**Engineer:** The target is an anti-sigma factor antagonist from Actinoplanes, possibly one domain of it: MIELSAGPAGVTRVSVTGEIDMDSSDELAAALRDAAERAGTRTVVVDFAGVTFCDSSGIRVLDEAYALTARRRIALQLVRVQPQVRRVLEIVGMTALLTHA

The starting binder is a nanobody, numbered sequentially rather than by an antibody scheme: EVQLLESGGGLVQAGDSLRLSCAASGRTLSDYNVGWFRQAPGKEREFVAAISWNGNIKYYADSVKGRFTISRDNAKNTVYLQMNSLKPEDTAIYYCAAQDVRNGKPMYYPSNVDYWGQGTQVTVSS

Backbone model:
């Protein structure tokens, strides 16, 4: 389940719950695109507290979202990443997203 | 072709709750993202909330986050907007909006809506 809302100071928050795999990764991609396309967005904060699993399809989505937001001069940050998911992201070299996790 | 009919509007006091319903006919809502917009007198129609066709993604305007909850029941071909802690500034005509999932554009903007309901009045007195 994914929930988007505006926050203060140009922040759009994306709250994600469940597993991110081939069945759900397209929805995450759509949500991150919608967040980046919201007028006034300067930062997209993705709250991963509810994410228990993220496979290669989820990693690809995060990588593509990072490229998209960078092109729009929007910061993309993951927060509250569970240890098992954080470990996967570190192994594949996605440390830029984890600076604030 | 989808026809949308809103219901559940009315006159309430600040702090009260209302639940709006948007019932669809002609087609099932299972192929549509659905949302709510509102328009106060003298203002432009503004986005309130939206829910994806399968219910997995929900969107809220900052002004209603934490007070309003959008949900859908595809078996009843209906979308709901639960409005809690109503304020006088929530007074408006509320419109149901549907967008074909193939549209691909964000529902934040009225120009991206494919079908509109006729609206239901919500009035919140202090």
């Amino acid at each position: 389940m994914i929930e988007l809302s505006a926050g203060p100071a140009g922040v759009t928050r994306v709250s994600v719950t469940g597993e991110i795999d081939m069945d759900s990764s397209d929805e995450l991609a759509a949500a991150l695109r919608d967040a980046a396309e919201r007028a006034g967005t300067r930062t997209v904060v993705v709250d991963f507290a509810g994410v228990t699993f993220c496979d290669s399809s989820g990693i690809r989505v995060l990588d593509e979202a990072y490229a998209l937001t960078a092109r729009r001069r929007i910061a993309l940050q993951l927060v509250r990443v569970q240890p098992q998911v954080r470990r996967v992201l570190e192994i594949v070299g996605m440390t830029a997203l984890l600076t604030h996790a | 072709e989808v026809q949308l009919l809103e219901s559940g509007g009315g006159l309430v006091q600040a702090g009260d709750s209302l639940r709006l319903s948007c019932a669809a006919s002609g087609r099932t809502l299972s192929d549509y993202n659905v949302g709510w917009f509102r328009q106060a007198p003298g203002k432009e129609r503004e986005f309130v909330a939206a829910i994806s066709w399968n219910g997995n993604i929900k969107y809220y305007a900052d002004s209603v986050k934490g007070r309003f909850t959008i949900s859908r029941d595809n078996a009843k071909n209906t979308v709901y907007l639960q409005m809690n802690s109503l304020k006088p500034e929530d007074t408006a005509i509320y419109y149901c909006a549907a967008q074909d999932v193939r549209n691909g554009k964000p529902m934040y903007y009225p120009s991206n809506v494919d079908y509109w309901g006729q609206g239901t009045q919500v009035t919140v007195s202090s």

Where does it sit?

Analyst: The structures and outcomes here are all computational estimates, and none has been measured. Binder Asn56, Lys58 and Tyr60 pair backbone to backbone with the target's first strand, at Ile2 and Leu4. CDR2 side chains meet the target helix carrying Glu27 and Asp34, while CDR3 reaches target Glu37, Arg38 and Ala39. Each step is compared with the parent, the best design so far.

Engineer: What does Tyr59→Arg do in CDR2?

Analyst: It is predicted to destabilize the complex greatly. The tyrosine lies against target Leu4 and Asp34 and hydrogen-bonds to the latter. Arginine could in principle pair with that acid, but no reliable pose emerges, which suggests the ring's packing matters.

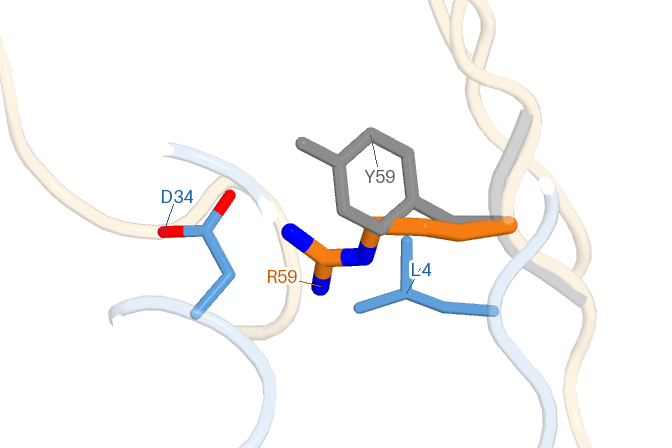
Tyr59→Arg overlaid on the parent's pose, with the old side chain gray, the new one orange, and target Leu4 and Asp34 blue. Dashes in these pictures mark polar contacts in a single prediction; the discussion ignores those that don't recur across predictions.

Engineer: And Gly55→Tyr + Lys58→Arg + Tyr109→Phe, across CDR2 and CDR3?

Analyst: That ranks far worse, and the binder cannot be placed with confidence. In the parent, Gly55 has no stable contact, Lys58 pairs with the target strand, and Tyr109 hydrogen-bonds to the backbone of target Ala39. Phenylalanine lacks tyrosine's hydroxyl, but no single edit can be blamed.

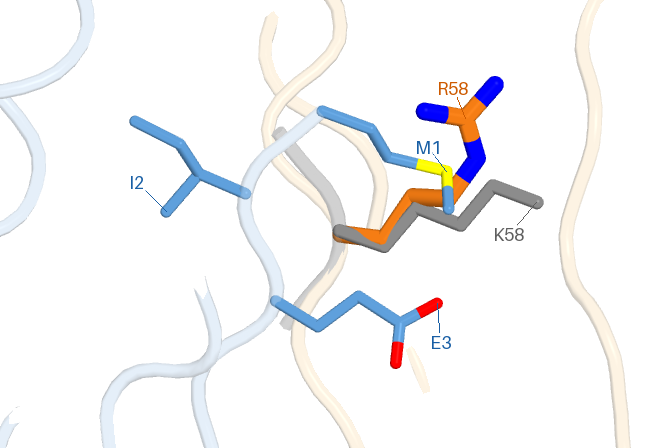
Lys58→Arg beside target Met1, Ile2 and Glu3.

Engineer: What about Asn33→Tyr + Ser52→Arg + Gly55→Tyr, in CDR1 and CDR2?

Analyst: The combination is computed to be favorable and becomes the parent. None of the old residues holds a steady contact. Now Tyr33 packs against and hydrogen-bonds to target Asp34, Arg52 forms a salt bridge with the same acid, and Tyr55 covers target Asp26, Glu27 and Ala30. Binder Asn54 loses its hydrogen bond to target Glu27, while Asn56 switches to a backbone bond with that residue and gains contact with target Met1. Longer side chains seem to bridge a gap to the helix, though this step cannot divide the credit.

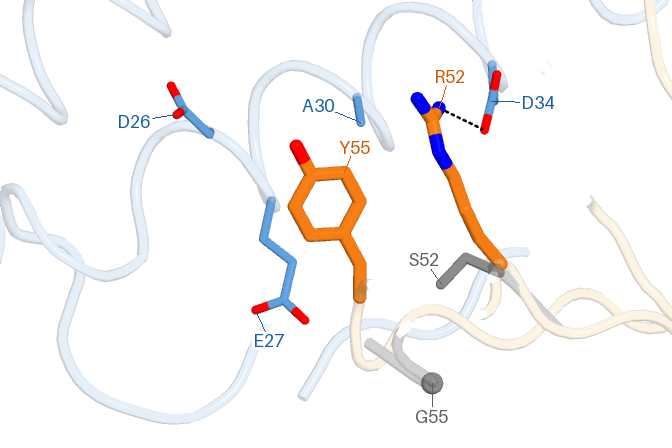
Gly55→Tyr and Ser52→Arg with target Asp26, Glu27, Ala30 and Asp34, the old binder overlaid on the new pose.

Engineer: How does Lys58→Arg fare alone?

Analyst: It ranks better and is carried forward. Both residues make the same backbone hydrogen bonds to target Ile2 and Leu4, so the contacts don't explain the gain. Evidently an edit from an unfavorable combination can help in another setting.

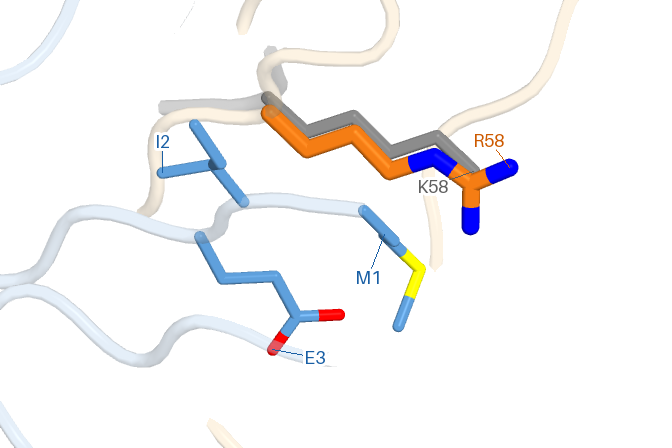
Lys58→Arg with target Met1, Ile2 and Glu3.

Engineer: What happens with Tyr33→Lys?

Analyst: It is computed to be strongly unfavorable. Lysine forms a salt bridge with target Asp34, replacing the tyrosine's hydrogen bond and packing. Since binder Arg52 already pairs with that acid, a second positive charge probably adds too little to repay the lost ring.

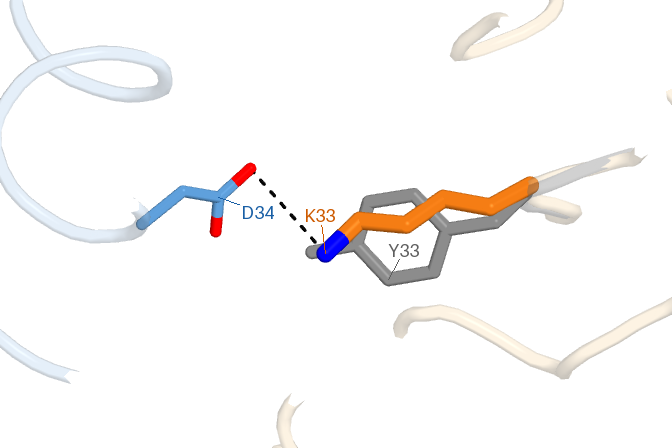
Tyr33→Lys beside target Asp34.

Engineer: And Lys105→Gly, in CDR3?

Analyst: This is predicted to stabilize the complex, and it joins the parent. The lysine has no persistent contact and the glycine only grazes target Glu37, but neighboring binder Pro106 now rests on target Asp34. Glycine's backbone freedom may let the loop settle against the helix.

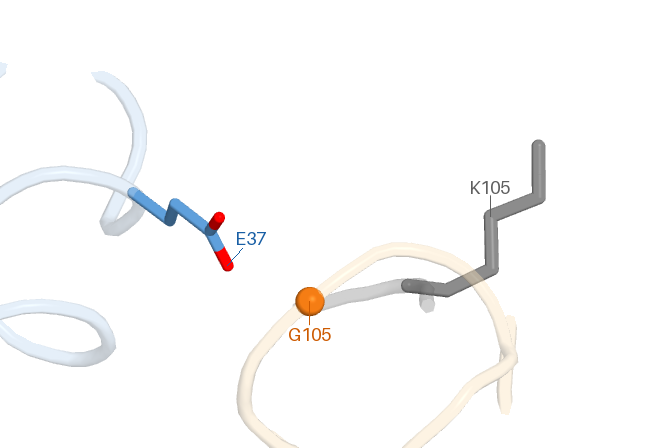
Lys105→Gly near target Glu37.

Engineer: How about Tyr55→His?

Analyst: It ranks far worse. Histidine still lies against target Glu27 and Ala30, but binder Asn56 loses its contact with target Met1 and its backbone bond to Ile2. The smaller, more polar ring may shift the loop enough to fray the strand pairing.

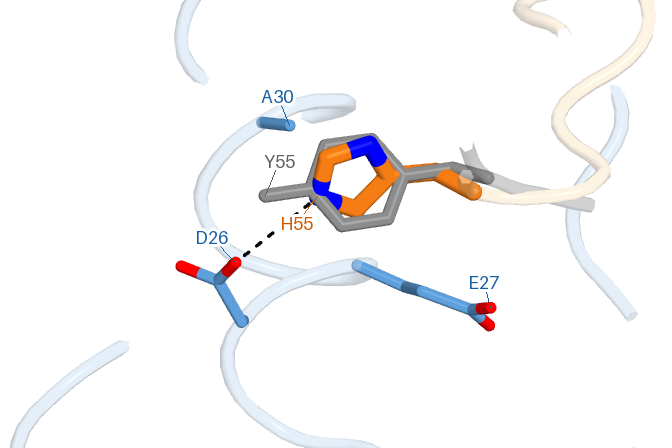
Tyr55→His with target Asp26, Glu27 and Ala30.

Engineer: What of Tyr33→Ile + Ile57→Arg + Tyr109→Ser, one in each CDR?

Analyst: Together they are predicted to destabilize the complex severely, leaving no dependable pose. The parent's Ile57 nestles among target Ile2, Glu27, Ala30 and Ala31, a largely nonpolar patch that probably suits arginine poorly. The tyrosines that bond to target Asp34 and Ala39 are also gone, so the cause is not isolated.

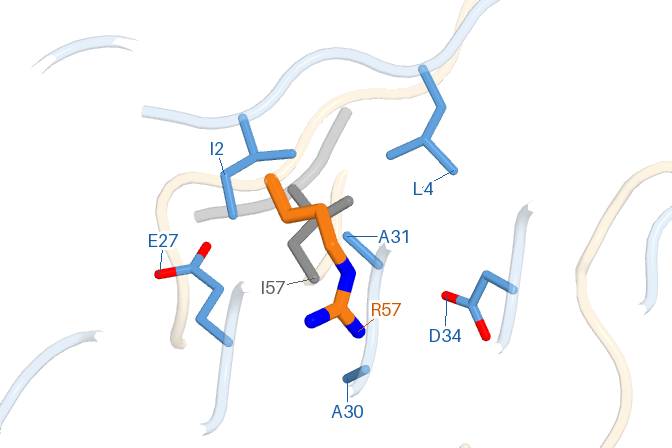
Ile57→Arg among target Ile2, Leu4, Glu27, Ala30, Ala31 and Asp34.

Engineer: And Tyr33→Leu by itself?

Analyst: The result is computed to be highly unfavorable. Leucine cannot hydrogen-bond to target Asp34 through its side chain, and it finds no lasting contact. Binder Tyr109 also loses its bond to target Ala39.

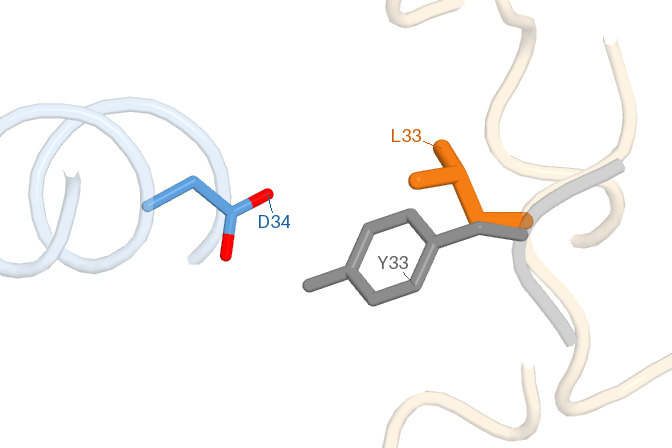
Tyr33→Leu near target Asp34.

Engineer: Tyr33→Val?

Analyst: Valine ranks worse than the parent. It too gives up the packing and hydrogen bond with target Asp34, so hydrophobicity alone seems insufficient here. Binder Tyr109 keeps its bond this time, which may be why the penalty is smaller than leucine's.

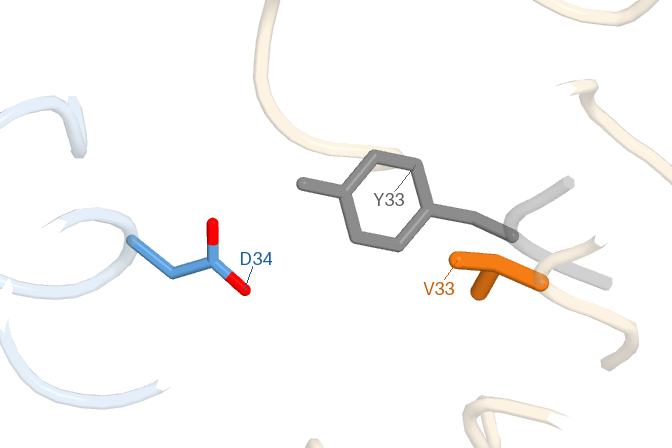
Tyr33→Val near target Asp34.

Engineer: What does Tyr59→Trp do?

Analyst: It is predicted to destabilize the complex. Tryptophan keeps the packing against target Leu4 and Asp34 and extends to Ser5, Thr12, Ala35 and Arg38, but the hydrogen bond to Asp34 disappears. In CDR3, Pro106 takes over from Tyr108 against target Arg38, and Tyr109 loses its bond to target Ala39. The wider footprint apparently does not make up for those losses.

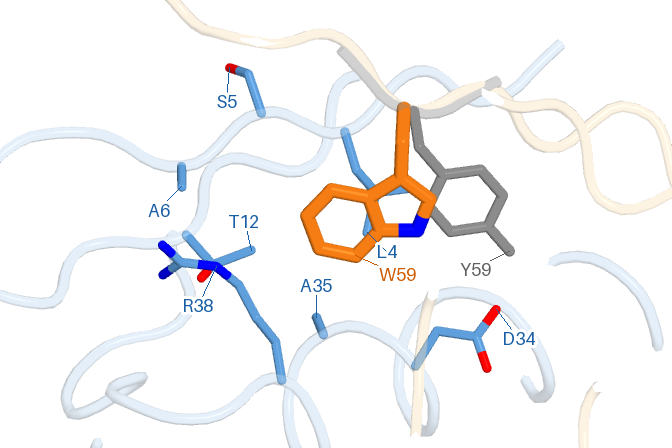
Tyr59→Trp among target Leu4, Ser5, Ala6, Thr12, Asp34, Ala35 and Arg38.

Engineer: And Arg52→Phe?

Analyst: That step ranks far worse. The salt bridge is gone, and the ring only brushes target Ala30, Arg33 and Asp34. A rigid, nonpolar group is probably a poor partner for this charged stretch of helix.

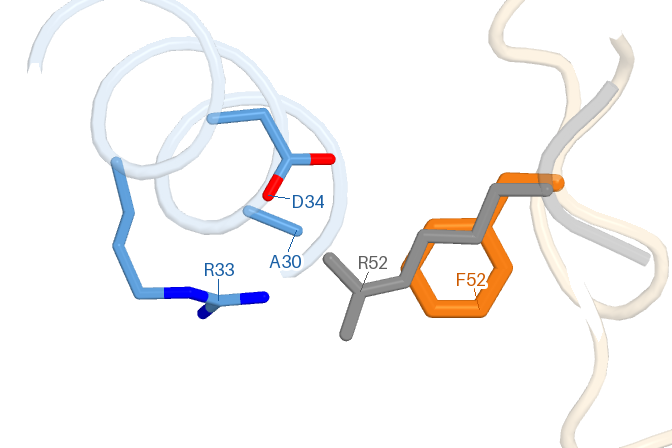
Arg52→Phe with target Ala30, Arg33 and Asp34.

Engineer: How does Pro106→Val fare in CDR3?

Analyst: It is computed to be unfavorable. Valine sits against target Asp34 as proline does, but binder Tyr109 loses its hydrogen bond to target Ala39. Proline's constrained backbone may help hold the loop in shape.

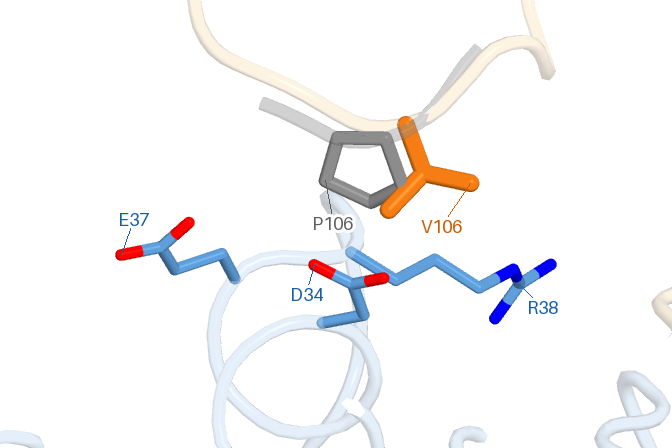
Pro106→Val beside target Asp34, Glu37 and Arg38.

Engineer: What about Tyr55→Gly, the starting residue?

Analyst: The reversion is predicted to destabilize the complex greatly. Packing against target Glu27 and Ala30 dwindles to a faint touch on Glu27. Binder Arg58 picks up target Met1, but binder Tyr33 and Arg52 both let go of target Asp34. This isolates a contribution from Tyr55, whose ring seems to position the other two.

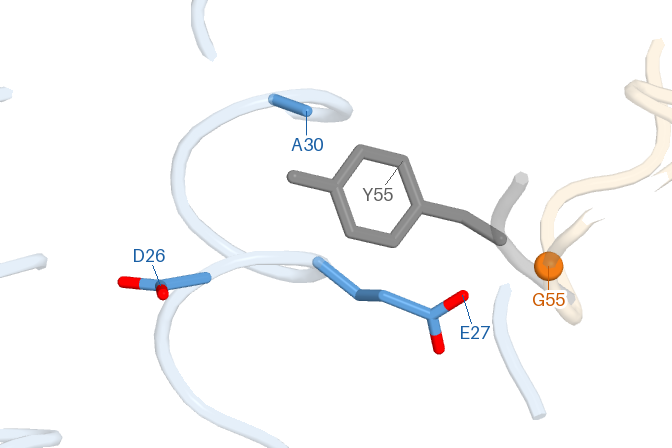
Tyr55→Gly with target Asp26, Glu27 and Ala30.

Engineer: Tyr55→Val?

Analyst: It ranks far worse. Valine reaches target Glu27 but not Ala30. Binder Asn56 also comes off target Met1, and binder Ile57 off target Glu27. A short, branched side chain apparently cannot cover the helix as the flat ring does.

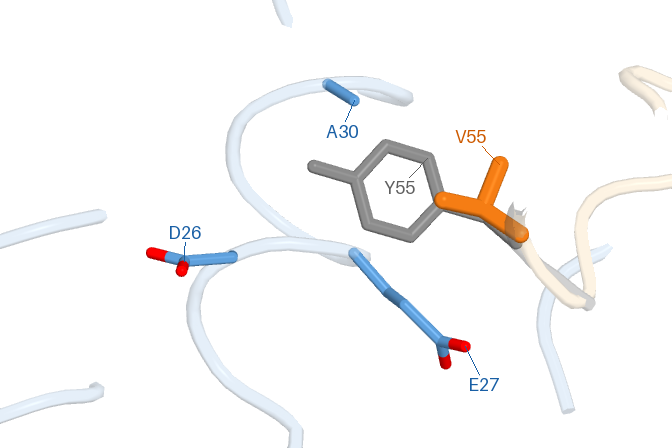
Tyr55→Val beside target Asp26, Glu27 and Ala30.

Engineer: And Tyr55→Trp?

Analyst: Tryptophan is computed to be strongly unfavorable. It retains contact with target Glu27 and Ala30, while binder Ile57 loses its own contact with that alanine. The larger ring may crowd its neighbor, though the contacts only partly explain so large a drop.

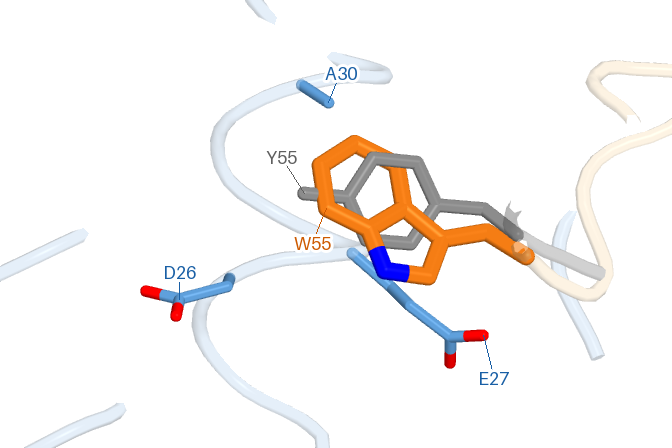
Tyr55→Trp near target Asp26, Glu27 and Ala30.

Engineer: What comes of Tyr33→Asn + Arg52→Ile + Gly104→Arg?

Analyst: The set ranks far worse, with no trustworthy pose. It replaces two partners of target Asp34 and puts a bulky charge at a CDR3 position that has no regular contact in the parent. Losing the grip on the acid is a plausible cause, but the edits cannot be separated.

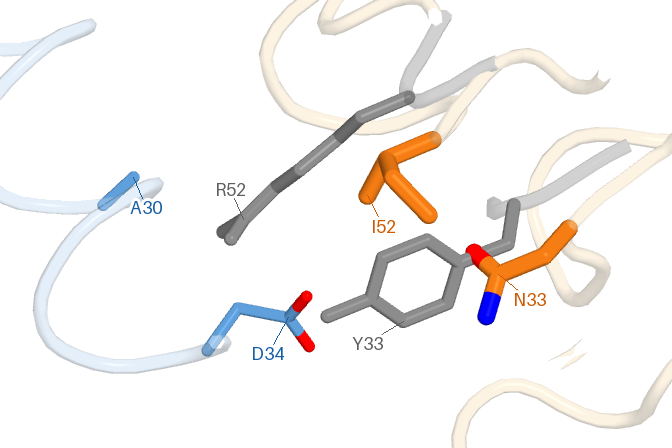
Arg52→Ile and Tyr33→Asn with target Ala30 and Asp34.

Engineer: How about Arg52→Met?

Analyst: It is predicted to destabilize the complex. Methionine is long and flexible but uncharged, so the salt bridge gives way to glancing contact with target Ala30 and Asp34. It may be easier to accommodate than phenylalanine, yet both results point to the value of the charge.

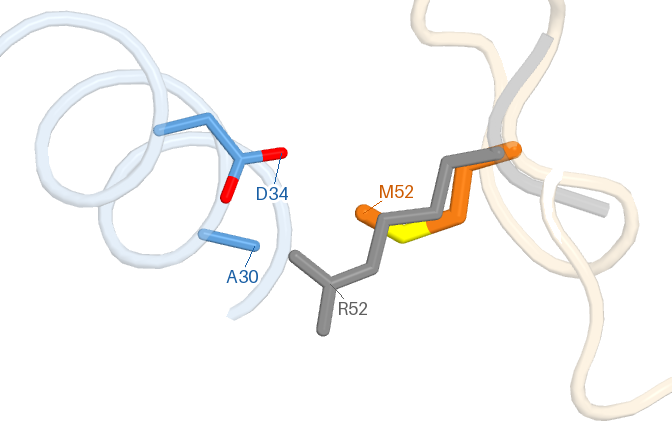
Arg52→Met beside target Ala30 and Asp34.

Engineer: And Tyr109→Ile, in CDR3?

Analyst: It ranks about the same, and the parent is kept. The tyrosine's packing and hydrogen bond with target Ala39 vanish, with nothing steady in their place. That bond therefore looks dispensable, and its loss in earlier steps may be more a sign of a shifted loop than the cause of the penalty.

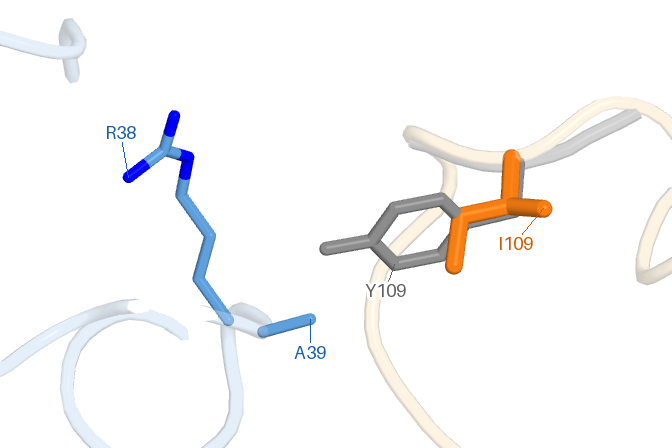
Tyr109→Ile near target Arg38 and Ala39.

Engineer: Which design is best overall?

Analyst: The one carrying Asn33→Tyr + Ser52→Arg + Gly55→Tyr + Lys58→Arg + Lys105→Gly. It ranks far better than the start, and its interface is predicted with confidence.

Its sequence is: EVQLLESGGGLVQAGDSLRLSCAASGRTLSDYYVGWFRQAPGKEREFVAAIRWNYNIRYYADSVKGRFTISRDNAKNTVYLQMNSLKPEDTAIYYCAAQDVRNGGPMYYPSNVDYWGQGTQVTVSS

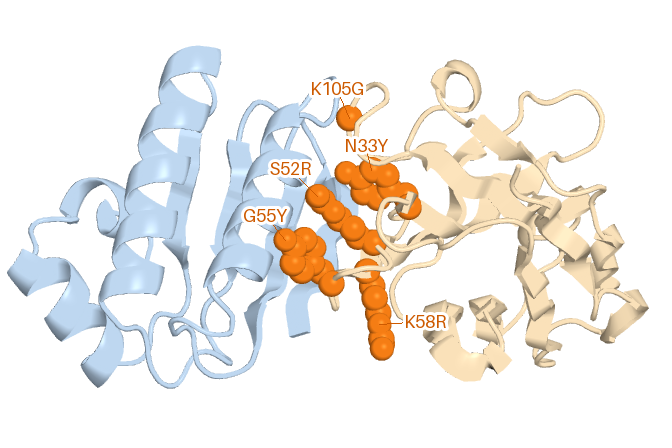
The final complex, with the target pale blue, the binder pale orange, and side chains that differ from the start as orange spheres.

Engineer: So what does this target want from a binder?

Analyst: The predictions favor holding its first strand and the adjacent helix together. Binder positions 56, 58 and 60 pair with the strand through their backbones, with arginine preferred to lysine at 58, and nonpolar Ile57 sits between strand and helix. Target Asp34 is the focus: it takes a salt bridge from binder Arg52, packing and hydrogen bonds from Tyr33 and Tyr59, and packing from Pro106, apparently helped by glycine at 105. Over target Glu27 and Ala30, binder position 55 favors tyrosine above histidine, tryptophan, valine or glycine, while position 109 tolerates isoleucine.

The predictions argue against uncharged replacements for Arg52, valine in place of Pro106, and trading the tyrosines at 33, 55 or 59, even for a new salt bridge or a broader contact surface.